# Tuning a nanobody against BetI, substitution by substitution

The target was the HTH-type transcriptional regulator BetI: MTRSIRDPSARQRIITAGARAVAAHGVHAASVRVIAAEAGVSTGFITHYFTDKDELMEAVLEATNRQAAARVLRAARRDGTALERLGRAVDVMLPTDPLRRQEWQVWVAAWGEASKGDRLSDGYRAGWTGLRDIFAGLLAEAQRAGELDPAVDIEHRADRLVTLLAGIGLLAGVERPGRVRSAAERMLAEELAWLGELQPAR

The starting binder was a nanobody (VHH): QVQLQESGGGLVQPGGSLRLSCAASGSDFRKYAMGWYRQPPGKQREWVATITRRGITTYADSVKGRFAISRDNAKNTVYLQMNDLKPEDTAVYYCNANRGIKSSWGQGTQVTVSS

The predicted pose of the binder on its target:
Amino acid sequence: MTRSIRDPSARQRIITAGARAVAAHGVHAASVRVIAAEAGVSTGFITHYFTDKDELMEAVLEATNRQAAARVLRAARRDGTALERLGRAVDVMLPTDPLRRQEWQVWVAAWGEASKGDRLSDGYRAGWTGLRDIFAGLLAEAQRAGELDPAVDIEHRADRLVTLLAGIGLLAGVERPGRVRSAAERMLAEELAWLGELQPAR
Amino acid sequence: QVQLQESGGGLVQPGGSLRLSCAASGSDFRKYAMGWYRQPPGKQREWVATITRRGITTYADSVKGRFAISRDNAKNTVYLQMNDLKPEDTAVYYCNANRGIKSSWGQGTQVTVSS
């Protein structure tokens, strides 16, 4: 105990509490004091691991991105056709349970900081780009496996999927009415269904 | 919902041939792309061949020139002719009917290539 200056499990516990605090209170109210209370530790315990709130928020975003990417990749690697795997990869990103909604609340908070051109904006962009690349890769696999016409613009299709997901995730975090969110969810389902109609035809 | 049943698997010596069949029941067989996948021992299921509803065929590099996929819409059946079989072709072979992000799978048929 006294020999461990920086314990990785303690650092991770603080990051987990930070994510919960941001989701529950928003980025402004998620002070180091609030996060310490959430983690059941002193503020001094947190400052042992993180220089300031900005460093902690960067770590929260990075961990959130890494956990989501791992989950998406696991869904994408399960047995199935390439289009089935794409459908599962999209599905595990949807804000359908408390943990998924917490992730989106962290990403919404990062979007608010992205306009400042800081390190949070870099982490947000990296996460978005990573997800888009996973979807484009699955679409390319679908083309190679004869599921999807080789003439389909897979970069554009990946952009459409990520944009619709981002819209659904944003709405889940900030909007009460169901009409716009239900419309976005319907558009995503339609996009995925249309991919199945674009079989090679020549 | 389409139901799929594979047949034609078995034990064969290297260099031999087998023909797999997959009978489909239910409506609209003609609307599906049909495929063969295989799961070698201890490995993930991998794609082998696809035939679209219009008859366009595509093959994994490992089987090109040795395997031929075909379909008979009148019989609601897809075939995989496997020639020049090698030990690495040993796997459970699955039939798939696909028209989107959800598809139908057969129960699989074992192919074993062993001397």

The site on BetI had two neighboring parts. One ran from Arg77 to Gly87, where a loop bearing Asp79, Gly80 and Thr81 led into a helix bearing Leu83 and Glu84. The other joined the helix end and loop at Arg144 to Glu147 with the stretch from Leu192 to the C-terminus. The nanobody met the first part with its framework and CDR3, and the second largely with CDR2. Residues are numbered sequentially along each chain, without an antibody numbering scheme.

All structures and outcomes here were computed, and none was measured. Each step was compared with the baseline, the best design up to that point.

## Step 1: A33V

The A33V variant was predicted to bind more weakly than the baseline. Ala33, in the binder's CDR1, had only grazed the target's Gln199. Valine adds two methyl groups, but the variant could not be placed on the target with confidence, so their effect was unclear. Ala33 stayed.

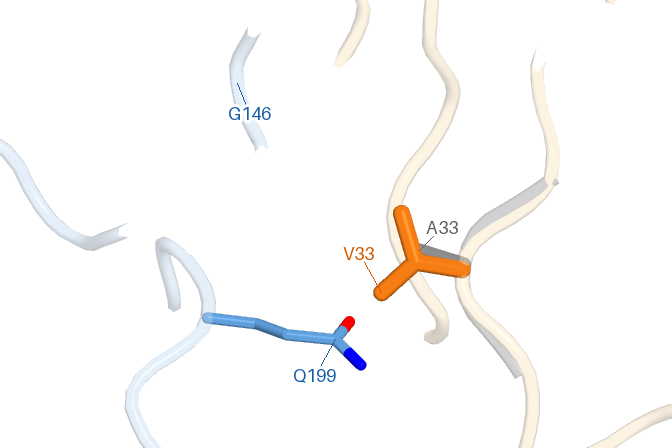
A33V laid onto the earlier design's pose near Gly146 and Gln199, with the old side chain in gray, the new one in orange and target residues in blue. The close-ups each come from a single predicted structure, whose polar contacts are dashed; the text goes by what most predictions agree on, which may be fewer bonds.

## Step 2: I101L

I101L made a far worse predicted binder than the baseline. Ile101, in CDR3, had rested against the target's Leu83, Gly87 and Leu192, a nonpolar patch where glycine leaves room for an incoming side chain. The variant had no reliable pose. Leucine matches isoleucine in size but branches one carbon farther out, suggesting that shape mattered here. Ile101 was kept.

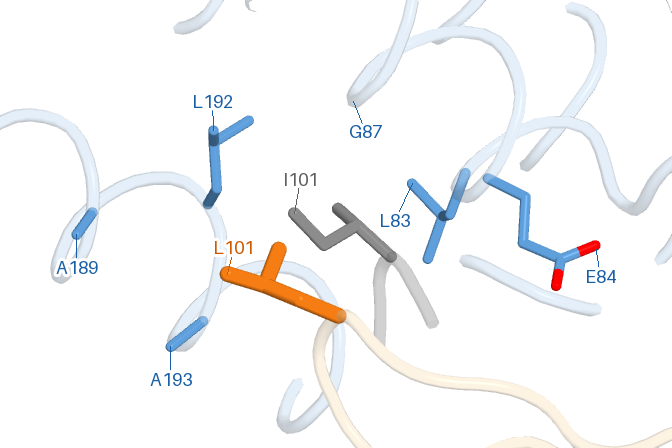
I101L overlaid on the earlier design's pose, beside the target's Leu83, Gly87 and Leu192.

## Step 3: T52N/R54K

With T52N/R54K, predicted affinity improved over the baseline. In CDR2, Thr52 had packed against the target's Pro200 and Arg54 against Ala201, whereas neither new residue held a lasting contact. The binder's Arg53 shifted its packing from Gln199 to Leu198, and Ile56 let go of the target's Arg202.

The loop may have settled better with less reliance on the target's tail, though neither substitution could be credited alone. Both were carried into the new baseline.

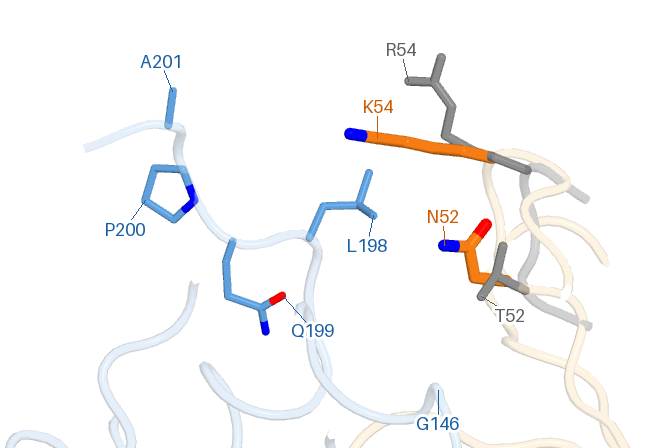
T52N/R54K beside the target's Leu198, Gln199, Pro200 and Ala201.

## Step 4: R53I/N96I

The predicted effect of R53I/N96I on binding was strongly negative. The binder's Arg53 had formed a salt bridge with the target's Glu197, hydrogen-bonded to its backbone and packed against Leu198. Asn96, in CDR3, had merely brushed Thr81.

No dependable pose emerged. An isoleucine side chain offers neither charge nor hydrogen bonds, making the loss of Arg53 a plausible cause, but Asn96 changed too. The pair was dropped.

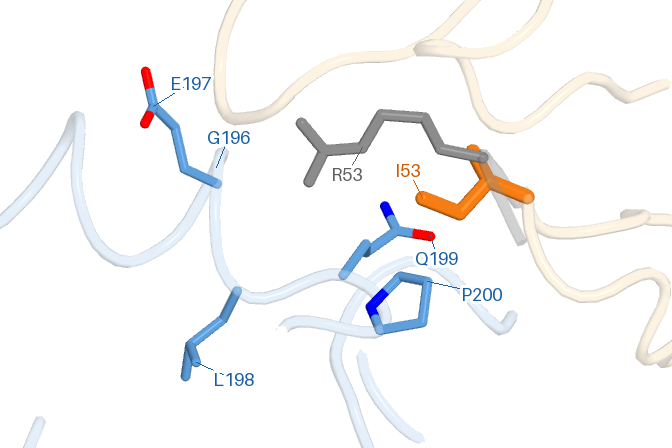
R53I near the target's Gly196, Glu197 and Leu198.

## Step 5: I101F

I101F was a large predicted setback. It replaced the isoleucine lying against the target's Leu83, Gly87 and Leu192 with a broad, rigid ring, and the binder's placement became uncertain. The ring was still nonpolar, so a poor fit seemed the likelier explanation. The baseline was unchanged.

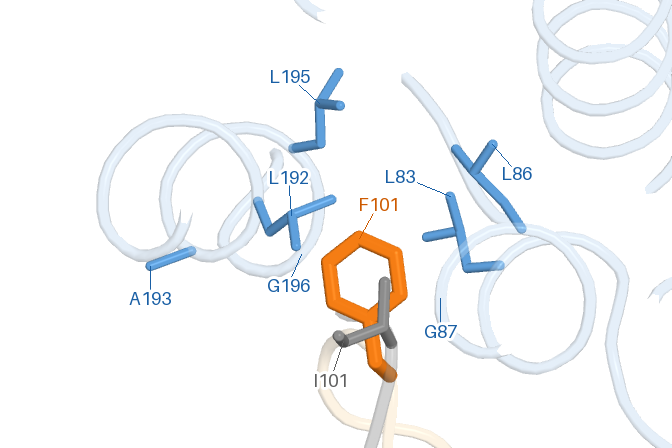
I101F among the target's Leu83, Gly87, Leu192 and Leu195.

## Step 6: S103Q

The S103Q variant was expected to bind much more weakly than the baseline. Ser103, in CDR3, had donated a hydrogen bond to the target's Glu84. Glutamine can also donate one, but from farther along a flexible chain, and the variant found no convincing pose. Serine's short reach probably suited the spacing, and it was retained.

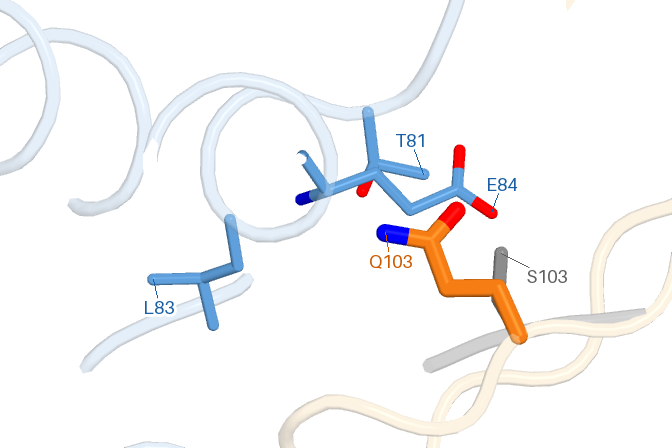
S103Q placed on the earlier design's pose, near the target's Thr81, Leu83 and Glu84.

## Step 7: T58D

T58D gave a much poorer binder than the baseline in the prediction. Thr58, in CDR2, had lightly touched the target's Arg144, Ala145 and Gly146. Aspartate might seem a natural partner for that arginine, yet the modelled complex was unreliable. One possible reason was that a carboxylate is costly to strip of water and can be repelled by backbone carbonyls at a helix end. Thr58 stayed.

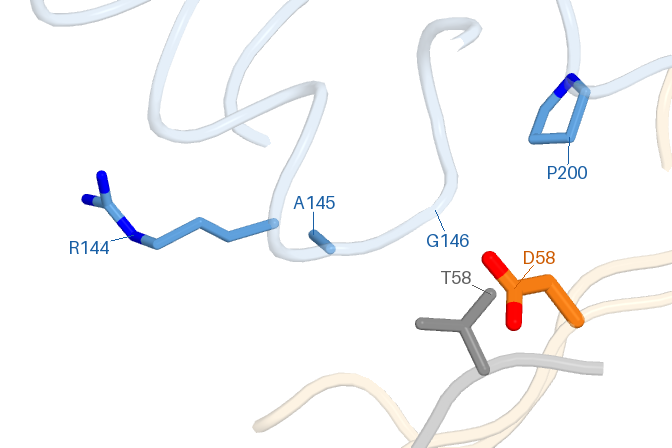
T58D beside the target's Arg144, Ala145 and Gly146.

## Step 8: K54R/I101T

With K54R/I101T, computed affinity fell far below the baseline. Unlike Lys54, the restored Arg54 packed against the target's Pro200 and Ala201, while the binder's Arg53 lost its packing on Leu198. Thr101 reached the same Leu83, Gly87 and Leu192 as isoleucine had.

Threonine is smaller and brings a hydroxyl to that nonpolar patch, so the same neighbors may have made a poorer fit. The return to arginine could also have contributed, and neither substitution was kept.

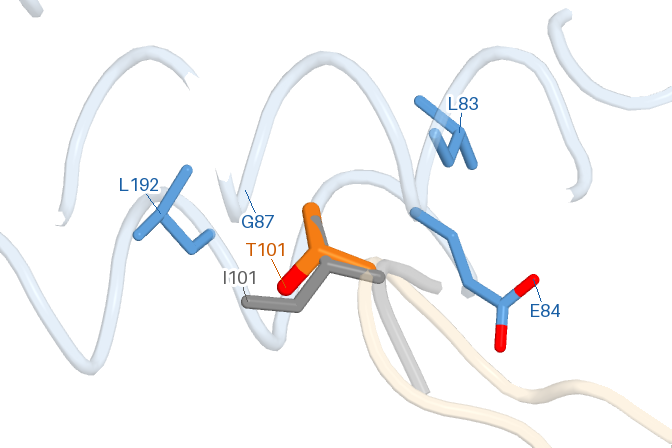
I101T against the target's Leu83, Gly87 and Leu192.

## Step 9: T50I

The modelled effect of T50I on binding was sharply negative. Thr50, in CDR2, had hydrogen-bonded to the backbone of the target's Ala145 and packed against Gly146. The variant's pose was too uncertain to interpret. Isoleucine keeps threonine's branching but trades its hydroxyl for more hydrocarbon, which probably removed that bond and may have crowded the backbone. Thr50 remained.

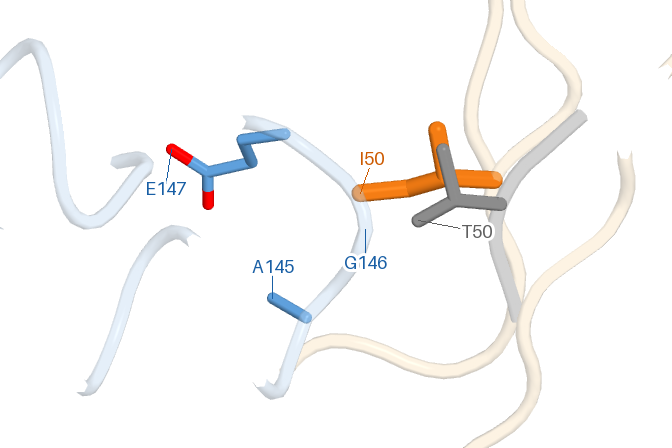
T50I next to the target's Ala145, Gly146 and Glu147.

## Step 10: N96L/S103G

N96L/S103G was a major setback by prediction. The binder's Asn96 had made only glancing contact with the target's Thr81, while Ser103 had hydrogen-bonded to Glu84. The pair removed two polar side chains from CDR3, and no trustworthy pose remained. Either the lost bond or a disturbed loop could have been responsible. Both substitutions were discarded.

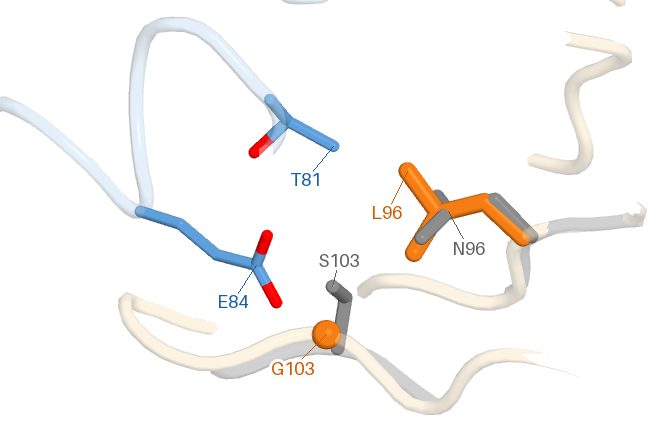
N96L/S103G superimposed on the earlier design's pose, near the target's Thr81 and Glu84.

## Step 11: R53N/K54V

The R53N/K54V variant was predicted to bind far less tightly than the baseline. Asn53 kept none of Arg53's contacts with the target's Glu197 and Leu198, and Val54, like the lysine before it, had no stable partner. Asparagine was probably too short to stand in for arginine, although valine could also have altered the loop. The baseline stood.

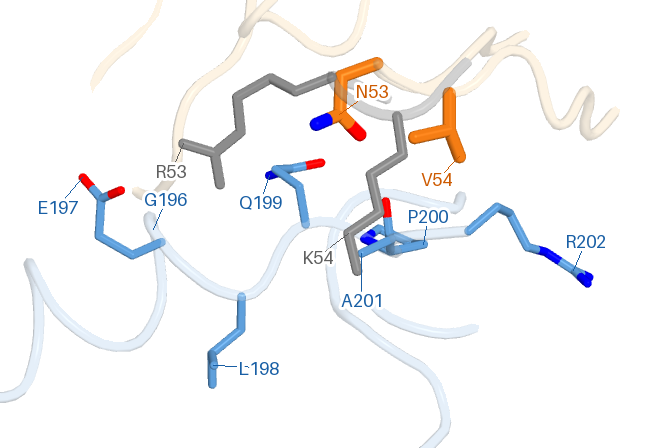
R53N/K54V alongside the target's stretch from Gly196 to Arg202.

## Step 12: I101Y

I101Y was a worse binder than the baseline in the model. Tyr101 still packed against the target's Leu83 and Leu192, but exchanged Gly87 for Ala193, and the binder's Arg53 lost contact with Leu198. The ring apparently could not sit where isoleucine had. The contacts did not explain why tyrosine cost less than phenylalanine. Ile101 was kept.

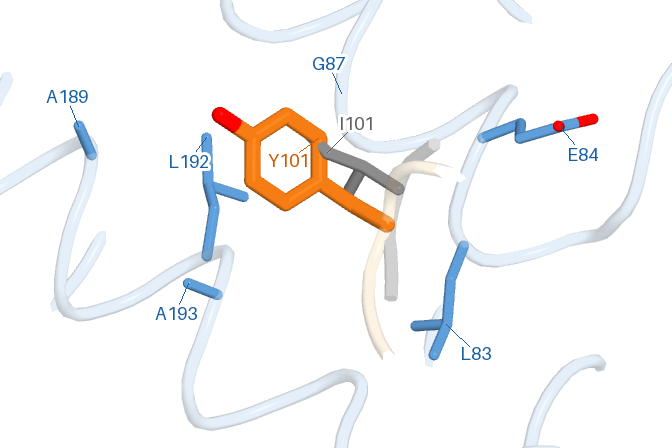
I101Y near the target's Leu83, Gly87, Leu192 and Ala193.

## Step 13: N98A

With N98A, predicted affinity rose above the baseline. Asn98, in CDR3, had hydrogen-bonded to the target's Thr81 in the starting design, but by now only skimmed Thr81, Leu83 and Glu147. Ala98 made no persistent contact, and the binder's Arg53 lost its packing on Leu198.

No new contact accounted for the gain. A partly buried amide without a good partner can be a liability, so removing it may have helped. N98A joined T52N/R54K in the baseline.

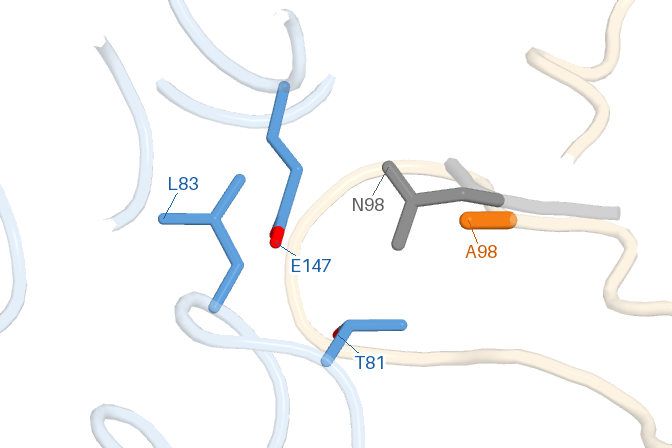
N98A near the target's Thr81, Leu83 and Glu147.

## Step 14: A33V

On this baseline, the predicted effect of A33V on binding was positive. The binder's Ala33 had no regular contact, whereas Val33 just reached the target's Gly146 and Glu147. The binder's Arg53 lost its salt bridge with Glu197.

The same substitution had been unfavorable in step 1, before T52N, R54K and N98A. Those changes may have made room for valine, though its light contacts did not settle the reason. A33V was carried forward.

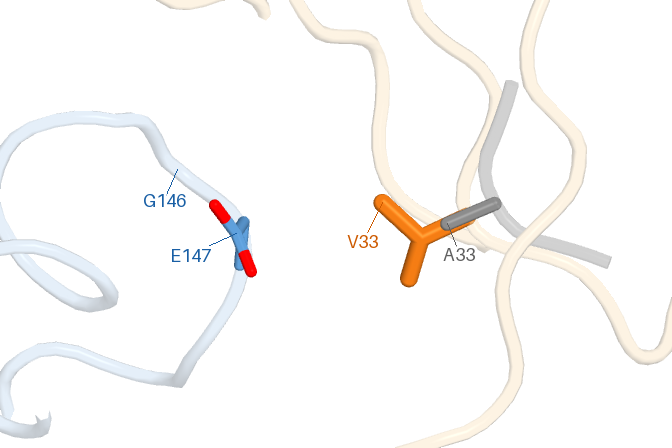
A33V beside the target's Gly146 and Glu147.

## Step 15: I101L

I101L, tried on the updated baseline, was a predicted setback. Leu101 held the target's Leu83 and Leu192 but lost Gly87. In the binder's framework, Tyr37 and Trp105 both lost their packing on Thr81, and Trp105 lost its hydrogen bond to Glu84. Ser103 gained a backbone hydrogen bond to Glu84.

The shifted branch seemed to unsettle the neighboring framework contacts as well as its own. Ile101 again stayed.

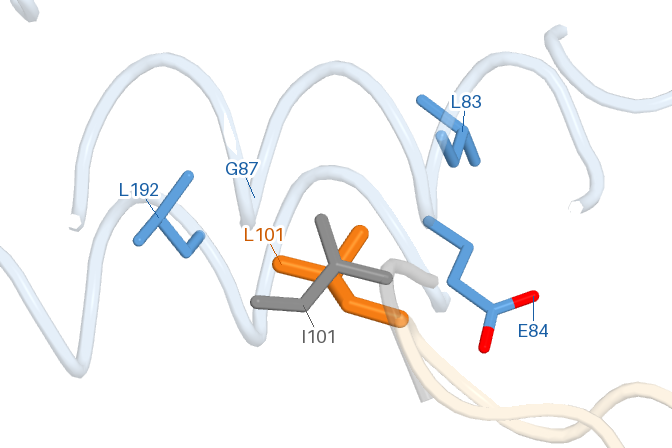
I101L among the target's Leu83, Glu84, Gly87 and Leu192.

## Step 16: S103G

The S103G variant was expected to bind more weakly than the baseline. The binder's Ser103 had both hydrogen-bonded to and packed against the target's Glu84, which Gly103 scarcely reached. The binder's Ile56 regained contact with Arg202, evidently without making up the loss. Tested alone, the substitution supported a role for the serine hydroxyl, though glycine's flexibility may also have counted. Ser103 was retained.

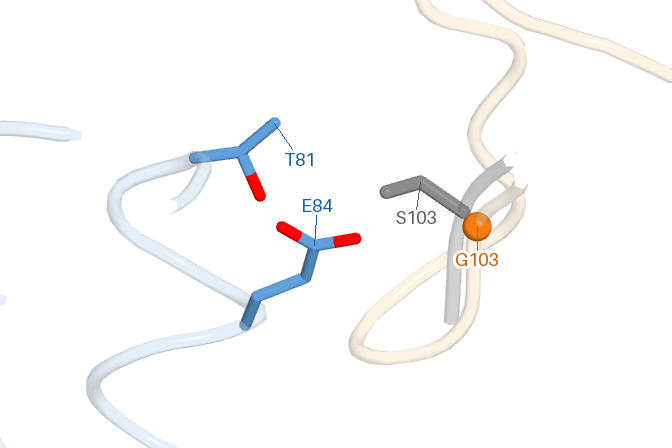
S103G near the target's Thr81 and Glu84.

## The final design

The best design was the one from step 14, carrying A33V/T52N/R54K/N98A. It was predicted to bind far better than the starting nanobody, and its modelled interface was confident.

Its sequence was: QVQLQESGGGLVQPGGSLRLSCAASGSDFRKYVMGWYRQPPGKQREWVATINRKGITTYADSVKGRFAISRDNAKNTVYLQMNDLKPEDTAVYYCNAARGIKSSWGQGTQVTVSS

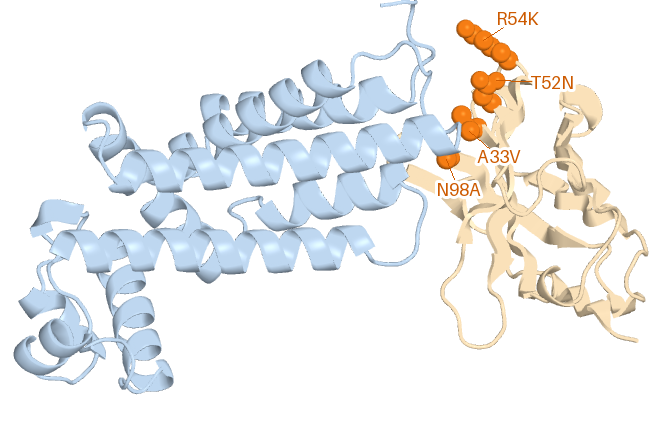
The whole final complex, with the target in pale blue, the binder in pale orange and the side chains that differ from the start as orange spheres.

## What BetI wants from a binder

The predictions favored a branched, nonpolar isoleucine at binder position 101, against the target's Leu83, Gly87 and Leu192. They also favored short hydroxyl side chains for two hydrogen bonds, from Ser103 to Glu84 and from Thr50 to the Ala145 backbone, and a neutral Thr58 against Ala145 and Gly146.

A long arginine appeared to suit position 53, although it was only ever replaced alongside another residue. In the final model it bonded to the backbone of the target's Gly196 and Glu197 and packed against Leu198, without needing the salt bridge.

Several untested binder residues completed the interface. Tyr37 lay against Thr81, Arg45 paired with Asp79, Trp47 rested on Ala145 and Arg99 on Gly196. Trp105 covered Gly80, Thr81 and Glu84 and hydrogen-bonded to the last.

The predictions argued against leucine or aromatic rings at 101, glutamine or glycine at 103, isoleucine at 50 and aspartate at 58. The gains came instead at the margins, from Asn52 with Lys54, a small Ala98 and, once those were present, Val33.